Side-chain swaps in a minibinder against a haloacid dehalogenase

The target is a protein annotated as a haloacid dehalogenase, from an unclassified Candidatus Micrarchaeota organism, and the sequence used here may be one domain of it. The binding site spans several helices, where many charged side chains lie among polar and nonpolar ones.

Target sequence: MNLEKIIDEITKELEAREKRQDFMLQKTRLIVRDCARAIKFLHANDFKQAKELAKKLDAQVKELRENDESFENIAFTAYQEYAEAKALLALLEKANVPDYKQLGIPWLPYLSGLADCVGELRRALQLALREGKREDAEYYFKKMNELYDELMVLKFASSLVGALKRKQDVLRSQVEQARSEMLRH

Starting minibinder, 66 residues: MSQEDFDYKFDRYRSLGRDFLANYYKGQGLSEEEIEERIASLSEKEILLFYSEYFGIDDELAEALQ

Predicted starting complex, target first:
Amino acid sequence: MNLEKIIDEITKELEAREKRQDFMLQKTRLIVRDCARAIKFLHANDFKQAKELAKKLDAQVKELRENDESFENIAFTAYQEYAEAKALLALLEKANVPDYKQLGIPWLPYLSGLADCVGELRRALQLALREGKREDAEYYFKKMNELYDELMVLKFASSLVGALKRKQDVLRSQVEQARSEMLRH
Amino acid sequence: MSQEDFDYKFDRYRSLGRDFLANYYKGQGLSEEEIEERIASLSEKEILLFYSEYFGIDDELAEALQ
Repeated sequence: MNLEKIIDEITKELEAREKRQDFMLQKTRLIVRDCARAIKFLHANDFKQAKELAKKLDAQVKELRENDESFENIAFTAYQEYAEAKALLALLEKANVPDYKQLGIPWLPYLSGLADCVGELRRALQLALREGKREDAEYYFKKMNELYDELMVLKFASSLVGALKRKQDVLRSQVEQARSEMLRH
Repeated sequence: MSQEDFDYKFDRYRSLGRDFLANYYKGQGLSEEEIEERIASLSEKEILLFYSEYFGIDDELAEALQ
């Protein structure tokens, strides 16, 4: 057996894996940053720029998904942020929230993103109240409760659902804080 | 920035930072207990600033914490 040839084959495989890891890290960072920017635009009522970013994000997430084998833990944060941004966009437009199959992402980061979106709805509620748009705030509060009810059906250990369990533990507080904010305004 | 705006940003980036670190450590093979210990060794400010700086987002929050 030629050891030099075996080492050369292993070296080429490691170099290829290193390139894929670098790609996954770089792409994930870009997606997360663009999701944060899209959410900022949504809270500023700049739906035009938020939608333009969402279209770019759709293509970026599809590319990430096609390359995430063996790097699912790197990509997880990008999928979570993408789900949060897409759900918030749909909710602020009073449209149907896309499911994980429509988004083309794994269901676990999707659920984590939906849980985070409850906090984004509370933010939208706060901003709507500042602007005197109480009807919008009431809609956002209704959607917070709907998401809360659906997400709390999932009663599984953190060993199975990871960070989702911790996010579930804070959802009730988010809803109660929003209720208090509605009453004070 | 108002306290309400600060609290929103602080809670958001702290939570996302915890999620990112947890997924990173899980990918390294750490158990749930080891992950919790590693994250618990970091202050909330450290987690938040790491997330914000690593992803290049929200300079306003980073300035407010310094």

Every structure and outcome here is computed, and none comes from a binding experiment. Each candidate carries one or two swaps in the binder and is compared with the parent, the best design up to that point.

The first candidate changes tyrosine 8 to methionine. In binder helix 1, Tyr8 hydrogen bonds to target Glu120 and rests against Glu120 and Arg123. Predicted affinity is far lower, and no reliable binding pose emerges. Methionine probably cannot replace either the flat ring or its hydroxyl.

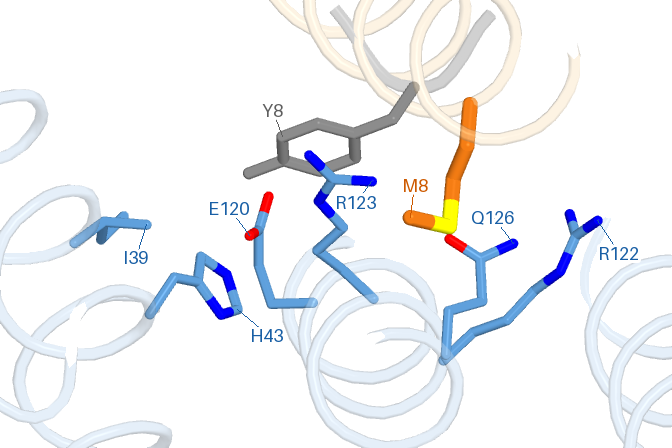
Tyrosine 8 (gray) to methionine (orange), overlaid on the parent's pose, with target residues including Glu120 and Arg123 in blue. Here and below, any dashes link polar atoms that lie close in one sampled model; the text goes by what most predictions agree on, which may be fewer bonds.

Next, glutamate 4 to aspartate comes with phenylalanine 20 to tyrosine, both in helix 1. Glu4 touches target Gln126 and forms a salt bridge with Arg130, while Phe20 leans on target Thr77. This candidate ranks lower. Both new side chains make only glancing contacts, so either the shorter acid or the added hydroxyl could be responsible.

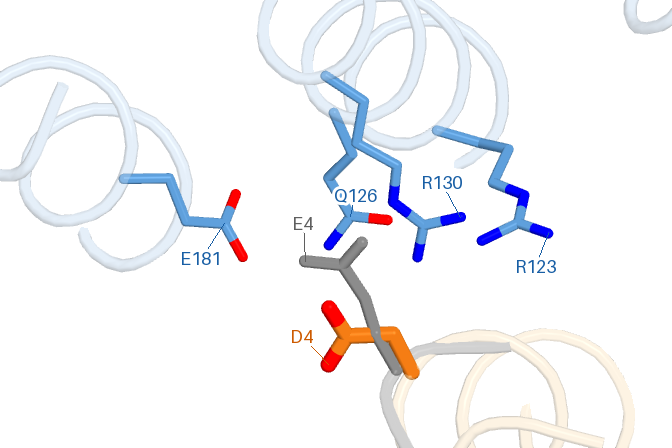
Glutamate 4 to aspartate, near target Gln126 and Arg130.

Another candidate pairs tyrosine 8 to glutamate with tyrosine 51 to asparagine, in helix 3. The tyrosines hydrogen bond to target Glu120 and Glu81, respectively. The predicted effect is strongly negative, and the binder's placement becomes uncertain. An acid beside target Glu120 is plausibly repelled, though the second swap may contribute.

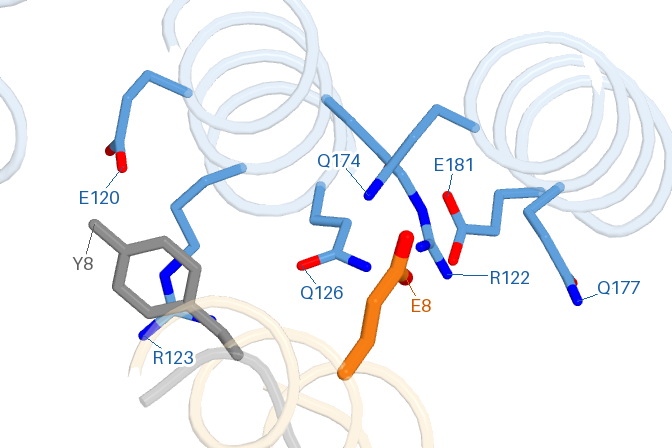
Tyrosine 8 to glutamate, overlaid on the parent's pose near target Glu120 and Arg123.

Aspartate 5 to histidine is tried alongside tyrosine 8 to phenylalanine. Asp5 forms salt bridges with target Arg123 and Arg130, close to where Tyr8 bonds to target Glu120. The pair is expected to hurt badly. His5 hydrogen bonds to target Arg123, and Phe8 lies against target Gly119 and Glu120. Losing both salt bridges and the tyrosine's hydrogen bond probably outweighs these contacts and others gained elsewhere.

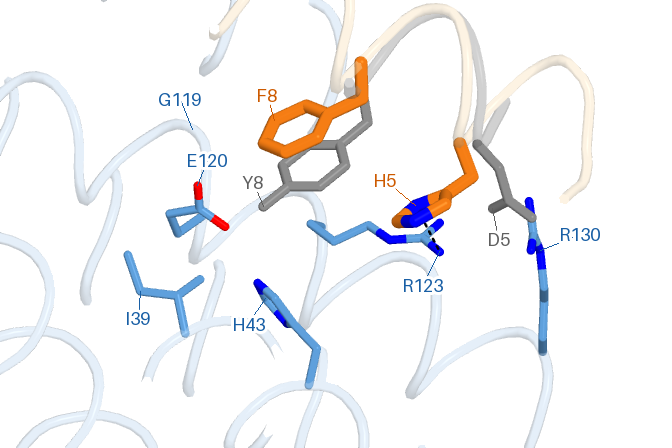
Tyrosine 8 to phenylalanine and aspartate 5 to histidine, with target Glu120, Arg123 and Arg130.

Tyrosine 8 to glutamine, on its own, puts an amide where the ring meets target Glu120 and Arg123. The candidate ranks far lower and has no dependable pose. Glutamine can donate hydrogen bonds too, which suggests that tyrosine's reach and rigid shape matter here.

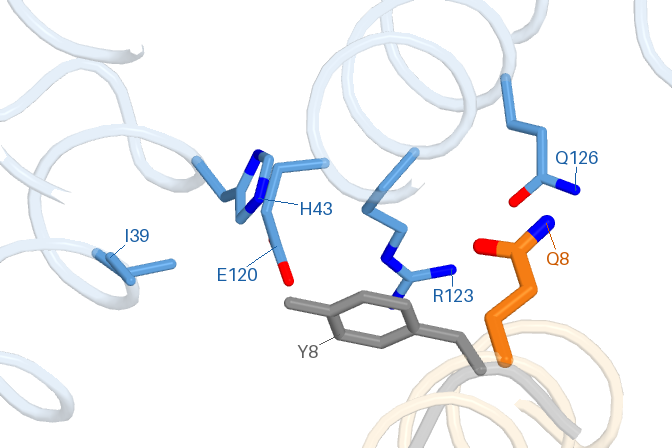
Tyrosine 8 to glutamine, overlaid on the parent's pose near target Glu120 and Arg123.

The following candidate combines tyrosine 8 to histidine with phenylalanine 20 to asparagine, replacing rings that touch target Glu120 and Thr77, respectively. This is predicted to diminish binding sharply, leaving no trustworthy pose. Histidine may be too short to stand in for tyrosine, but its effect cannot be separated from that of Asn20.

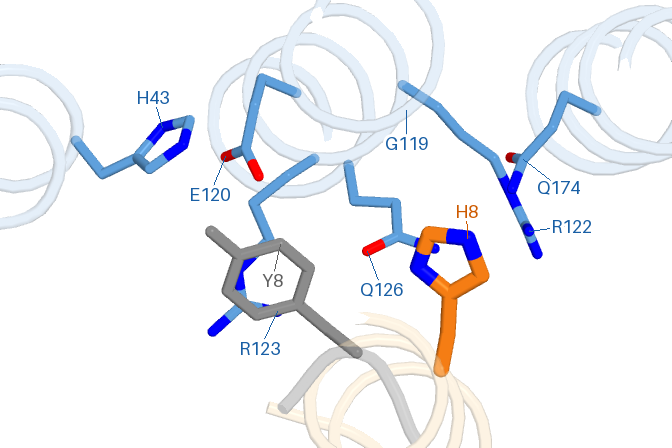
Tyrosine 8 to histidine, overlaid on the parent's pose near target His43, Glu120 and Arg123.

Glutamate 4 to arginine arrives with isoleucine 57 to tyrosine. Glu4 pairs with target Arg130 but also sits near the acidic Glu181, and Ile57, in a binder loop, touches target Arg33 and Ala36. Predicted affinity is lower. Arg4 gives up the salt bridge and approaches target Arg184, while Tyr57 finds no lasting contact. Both charge repulsion and lost packing are possible causes.

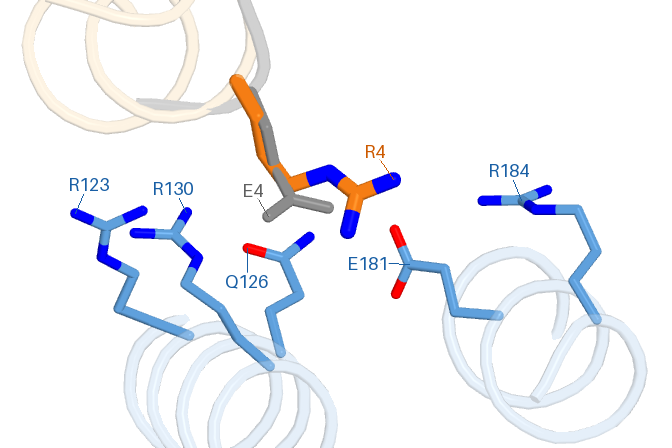
Glutamate 4 to arginine, among target Arg130, Glu181 and Arg184.

Arginine 12 to glycine alters a helix 1 residue that forms salt bridges with target Glu81, Glu84 and Glu120. The predicted effect is large and negative, and the binder cannot be placed with confidence. Glycine offers this acidic cluster no counter-charge, and its flexibility may also weaken the helix.

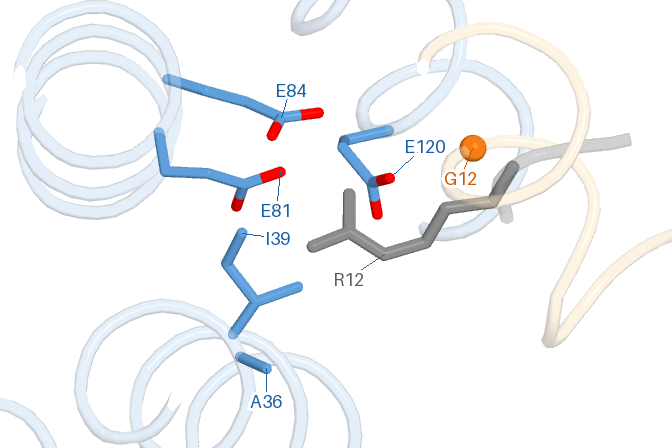
Arginine 12 to glycine, overlaid on the parent's pose near target Glu81, Glu84 and Glu120.

Farther along helix 1, aspartate 19 to glutamate accompanies asparagine 23 to arginine. Asp19 hydrogen bonds to target Gln80 and pairs with Lys167, close to the target's Asp116. Asn23 rests on target Phe76. The candidate ranks much lower, with no clear pose. Both replacements are longer and may fit this stretch poorly.

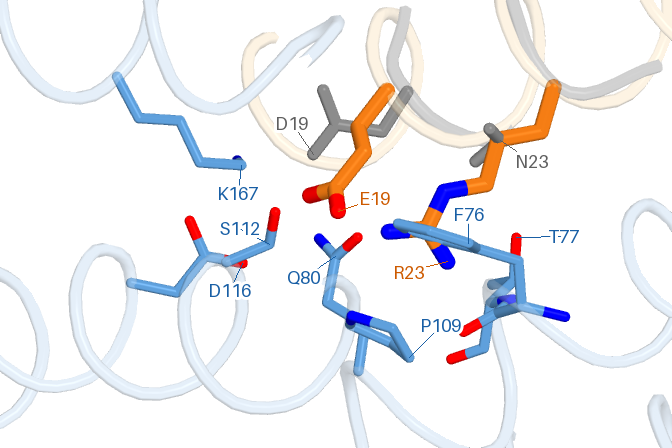
Aspartate 19 to glutamate and asparagine 23 to arginine, overlaid on the parent's pose near target Phe76, Gln80 and Lys167.

Aspartate 5 to histidine returns, now with glutamate 32 to leucine in helix 2. Asp5 bridges target Arg123 and Arg130, and Glu32 touches target Ser159. These swaps are expected to hurt. His5 only grazes target Arg123, while Leu32 settles against target Ser158. The missing salt bridges are a likely cost, although histidine is not tested alone.

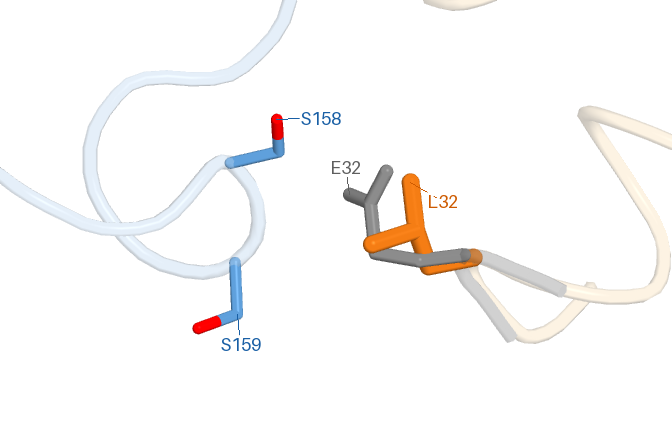
Glutamate 32 to leucine, beside target Ser158 and Ser159.

Then comes asparagine 23 to glutamine with isoleucine 57 to glutamine. Asn23 contacts target Phe76, and Ile57 contacts target Arg33 and Ala36. Predicted affinity is higher, and this candidate becomes the parent. Gln23 still lies on target Phe76, Gln57 only brushes the target, and binder Arg18 is no longer close to the like-charged target Arg166. The longer amide at position 23 may fit more comfortably, but this pair cannot show which swap helps.

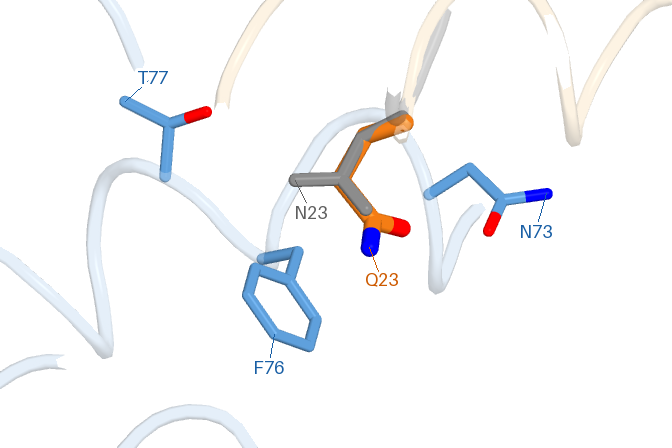
Asparagine 23 to glutamine, with target Asn73, Phe76 and Thr77.

On this parent, glutamate 4 to aspartate is combined with tyrosine 51 to glycine. Glu4 contacts target Gln126 and Arg130, whereas Tyr51 now only skims target Val32, Thr77 and Glu81. The ranking is about level, so the parent stays. Asp4 loses the salt bridge, Gly51 makes no steady contact, and binder Leu16 gains packing against target Val32. Neither original side chain seems essential in this setting.

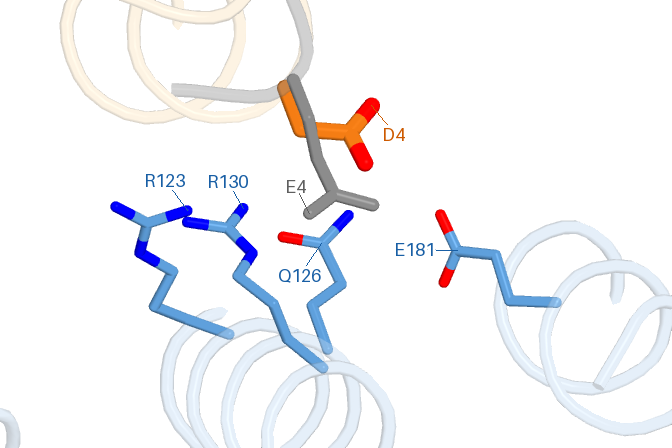
Glutamate 4 to aspartate, with target Gln126, Arg130 and Glu181.

Leucine 48 to isoleucine changes a helix 3 residue that has no persistent contact with the target. The swap is predicted to boost binding and is carried forward into a new parent. Ile48 has no such contact either, so the interface does not explain the gain. Altered packing within the binder is one possibility.

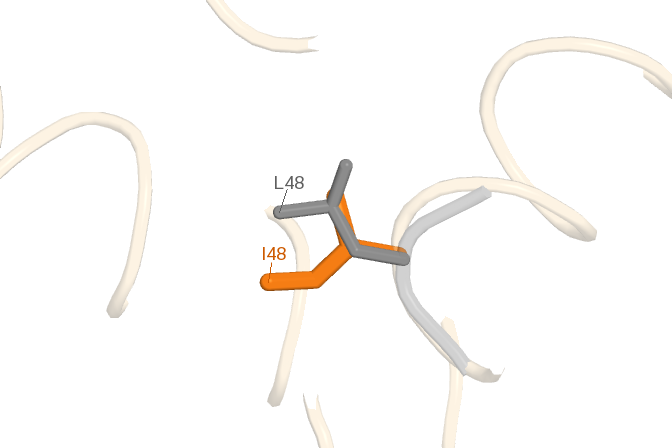
Leucine 48 to isoleucine, with no target residue near enough to be drawn.

Glutamine 57 to isoleucine restores the starting residue where Gln57 lightly touches target Val32, Arg33 and Ala36. Predicted affinity is essentially unchanged, and the parent keeps glutamine. Ile57 makes the same faint contacts. This indifference suggests that binder Gln23 supplies the gain from the earlier pair of glutamines.

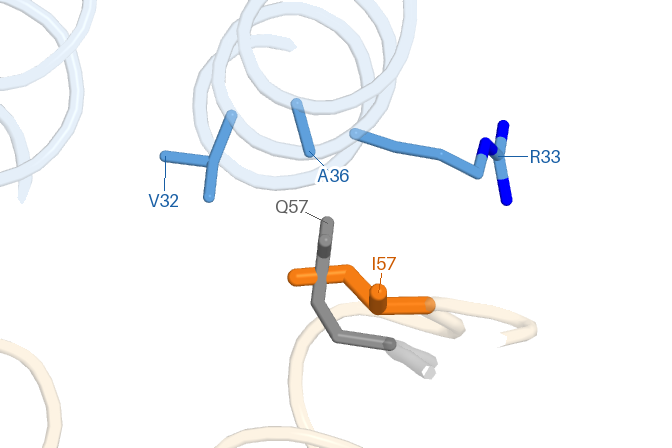
Glutamine 57 to isoleucine, near target Val32, Arg33 and Ala36.

The next candidate makes two swaps, aspartate 19 to tryptophan and tyrosine 54 to tryptophan. Asp19 engages target Gln80 and Lys167, while Tyr54 lies against target Arg29 and makes a backbone hydrogen bond to it. The result ranks far lower, and the pose shifts. Trp19 now meets target Thr28, Arg29, Val32 and Thr77, Trp54 scarcely reaches target Arg33, and binder Ser15 loses its hydrogen bond to target Lys167. The added bulk probably cannot fit the original arrangement.

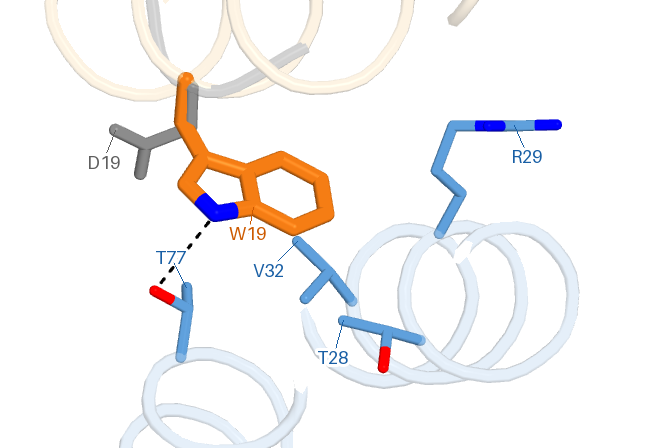
Aspartate 19 to tryptophan, with the parent overlaid on the new pose near target Thr28, Arg29, Val32 and Thr77.

Phenylalanine 20 to tyrosine is now paired with glutamine 23 to valine. In the parent, Phe20 grazes target Thr77, and Gln23 rests against target Asn73 and Phe76. The predicted effect is negative. The new residues keep the same partners, though binder Asp19 loses packing against target Gln80 and Lys167. The cause is unclear, but both candidates carrying Tyr20 rank lower, which casts some suspicion on the hydroxyl.

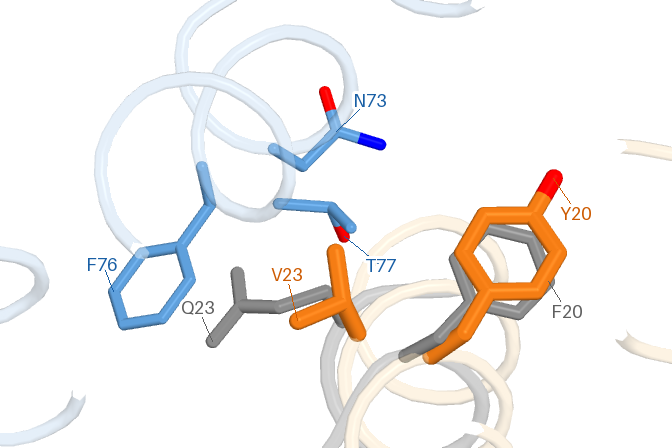
Glutamine 23 to valine and phenylalanine 20 to tyrosine, with target Asn73, Phe76 and Thr77.

Aspartate 11 to glutamate lengthens a helix 1 residue that only just reaches target Arg122 and Gln174. Predicted affinity holds about steady, and the swap is not kept. Glu11 does form a salt bridge with target Arg122 and a hydrogen bond with Gln174. The cost of shedding water and ordering a flexible side chain may cancel those gains.

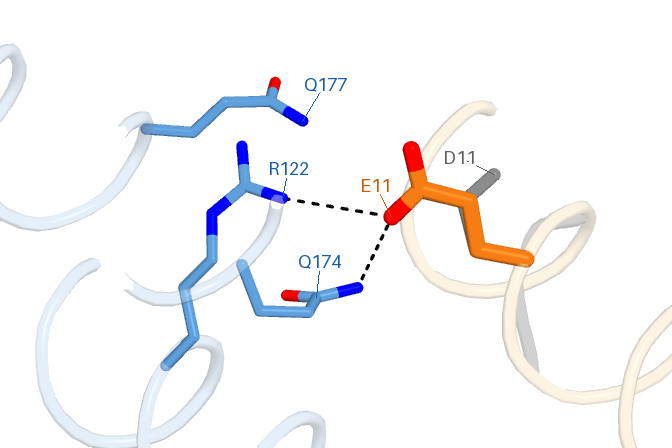
Aspartate 11 to glutamate, beside target Arg122 and Gln174.

Arginine 12 to threonine is tested with phenylalanine 55 to asparagine. Arg12 pairs with the target's glutamate cluster, and Phe55, in helix 3, sits against target Arg29, Val32 and Thr77. The combination is predicted to diminish binding greatly and yields no reliable pose. As with glycine at position 12, the lost positive charge is a likely cause, perhaps compounded here by lost aromatic packing.

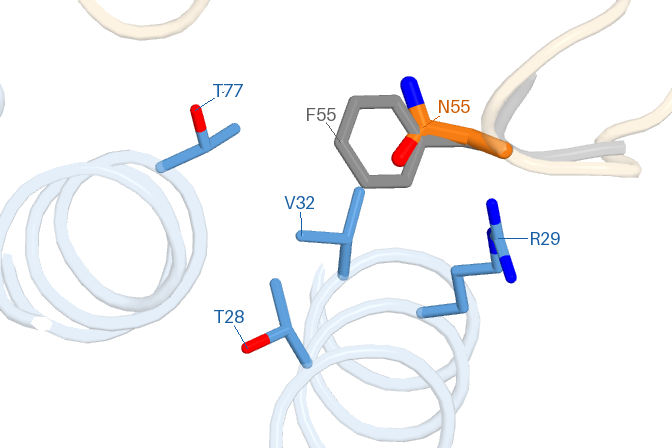
Phenylalanine 55 to asparagine, overlaid on the parent's pose near target Arg29, Val32 and Thr77.

The best design overall carries asparagine 23 to glutamine, leucine 48 to isoleucine and isoleucine 57 to glutamine. It ranks far higher than the start, and its interface is predicted with confidence.

Final sequence: MSQEDFDYKFDRYRSLGRDFLAQYYKGQGLSEEEIEERIASLSEKEIILFYSEYFGQDDELAEALQ

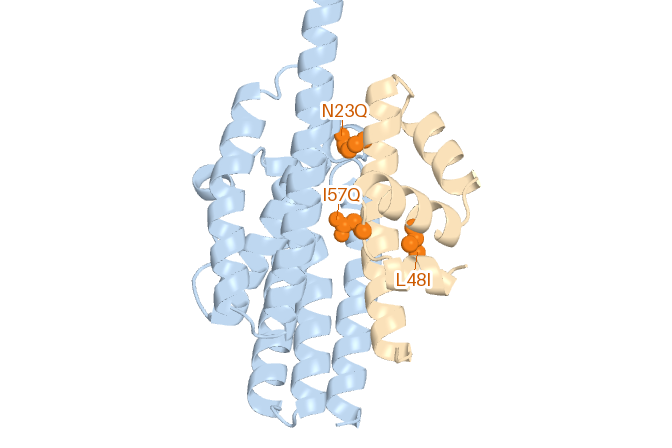
The final complex, with the target in pale blue, the binder in pale orange and side chains that differ from the start as orange spheres.

The predictions favor a binder whose first helix matches the target's charges. The clearest preferences are tyrosine at position 8, offering a ring and a hydroxyl to target Glu120, and arginine at position 12, facing target Glu81, Glu84 and Glu120. Paired swaps give less direct support for aspartate at position 5, beside target Arg123 and Arg130, and aspartate at position 19, beside target Gln80 and Lys167.

Around that core, the favored design has glutamine at position 23 against target Phe76, isoleucine at position 48, and the aromatic Tyr54 and Phe55 against target Arg29. Binder positions 11 and 57 tolerate some change, as positions 4 and 51 do in one combination. The predictions argue against replacing binder Tyr8 or Arg12 and, more tentatively, against removing the charge at position 5, enlarging position 19 or adding a hydroxyl at position 20.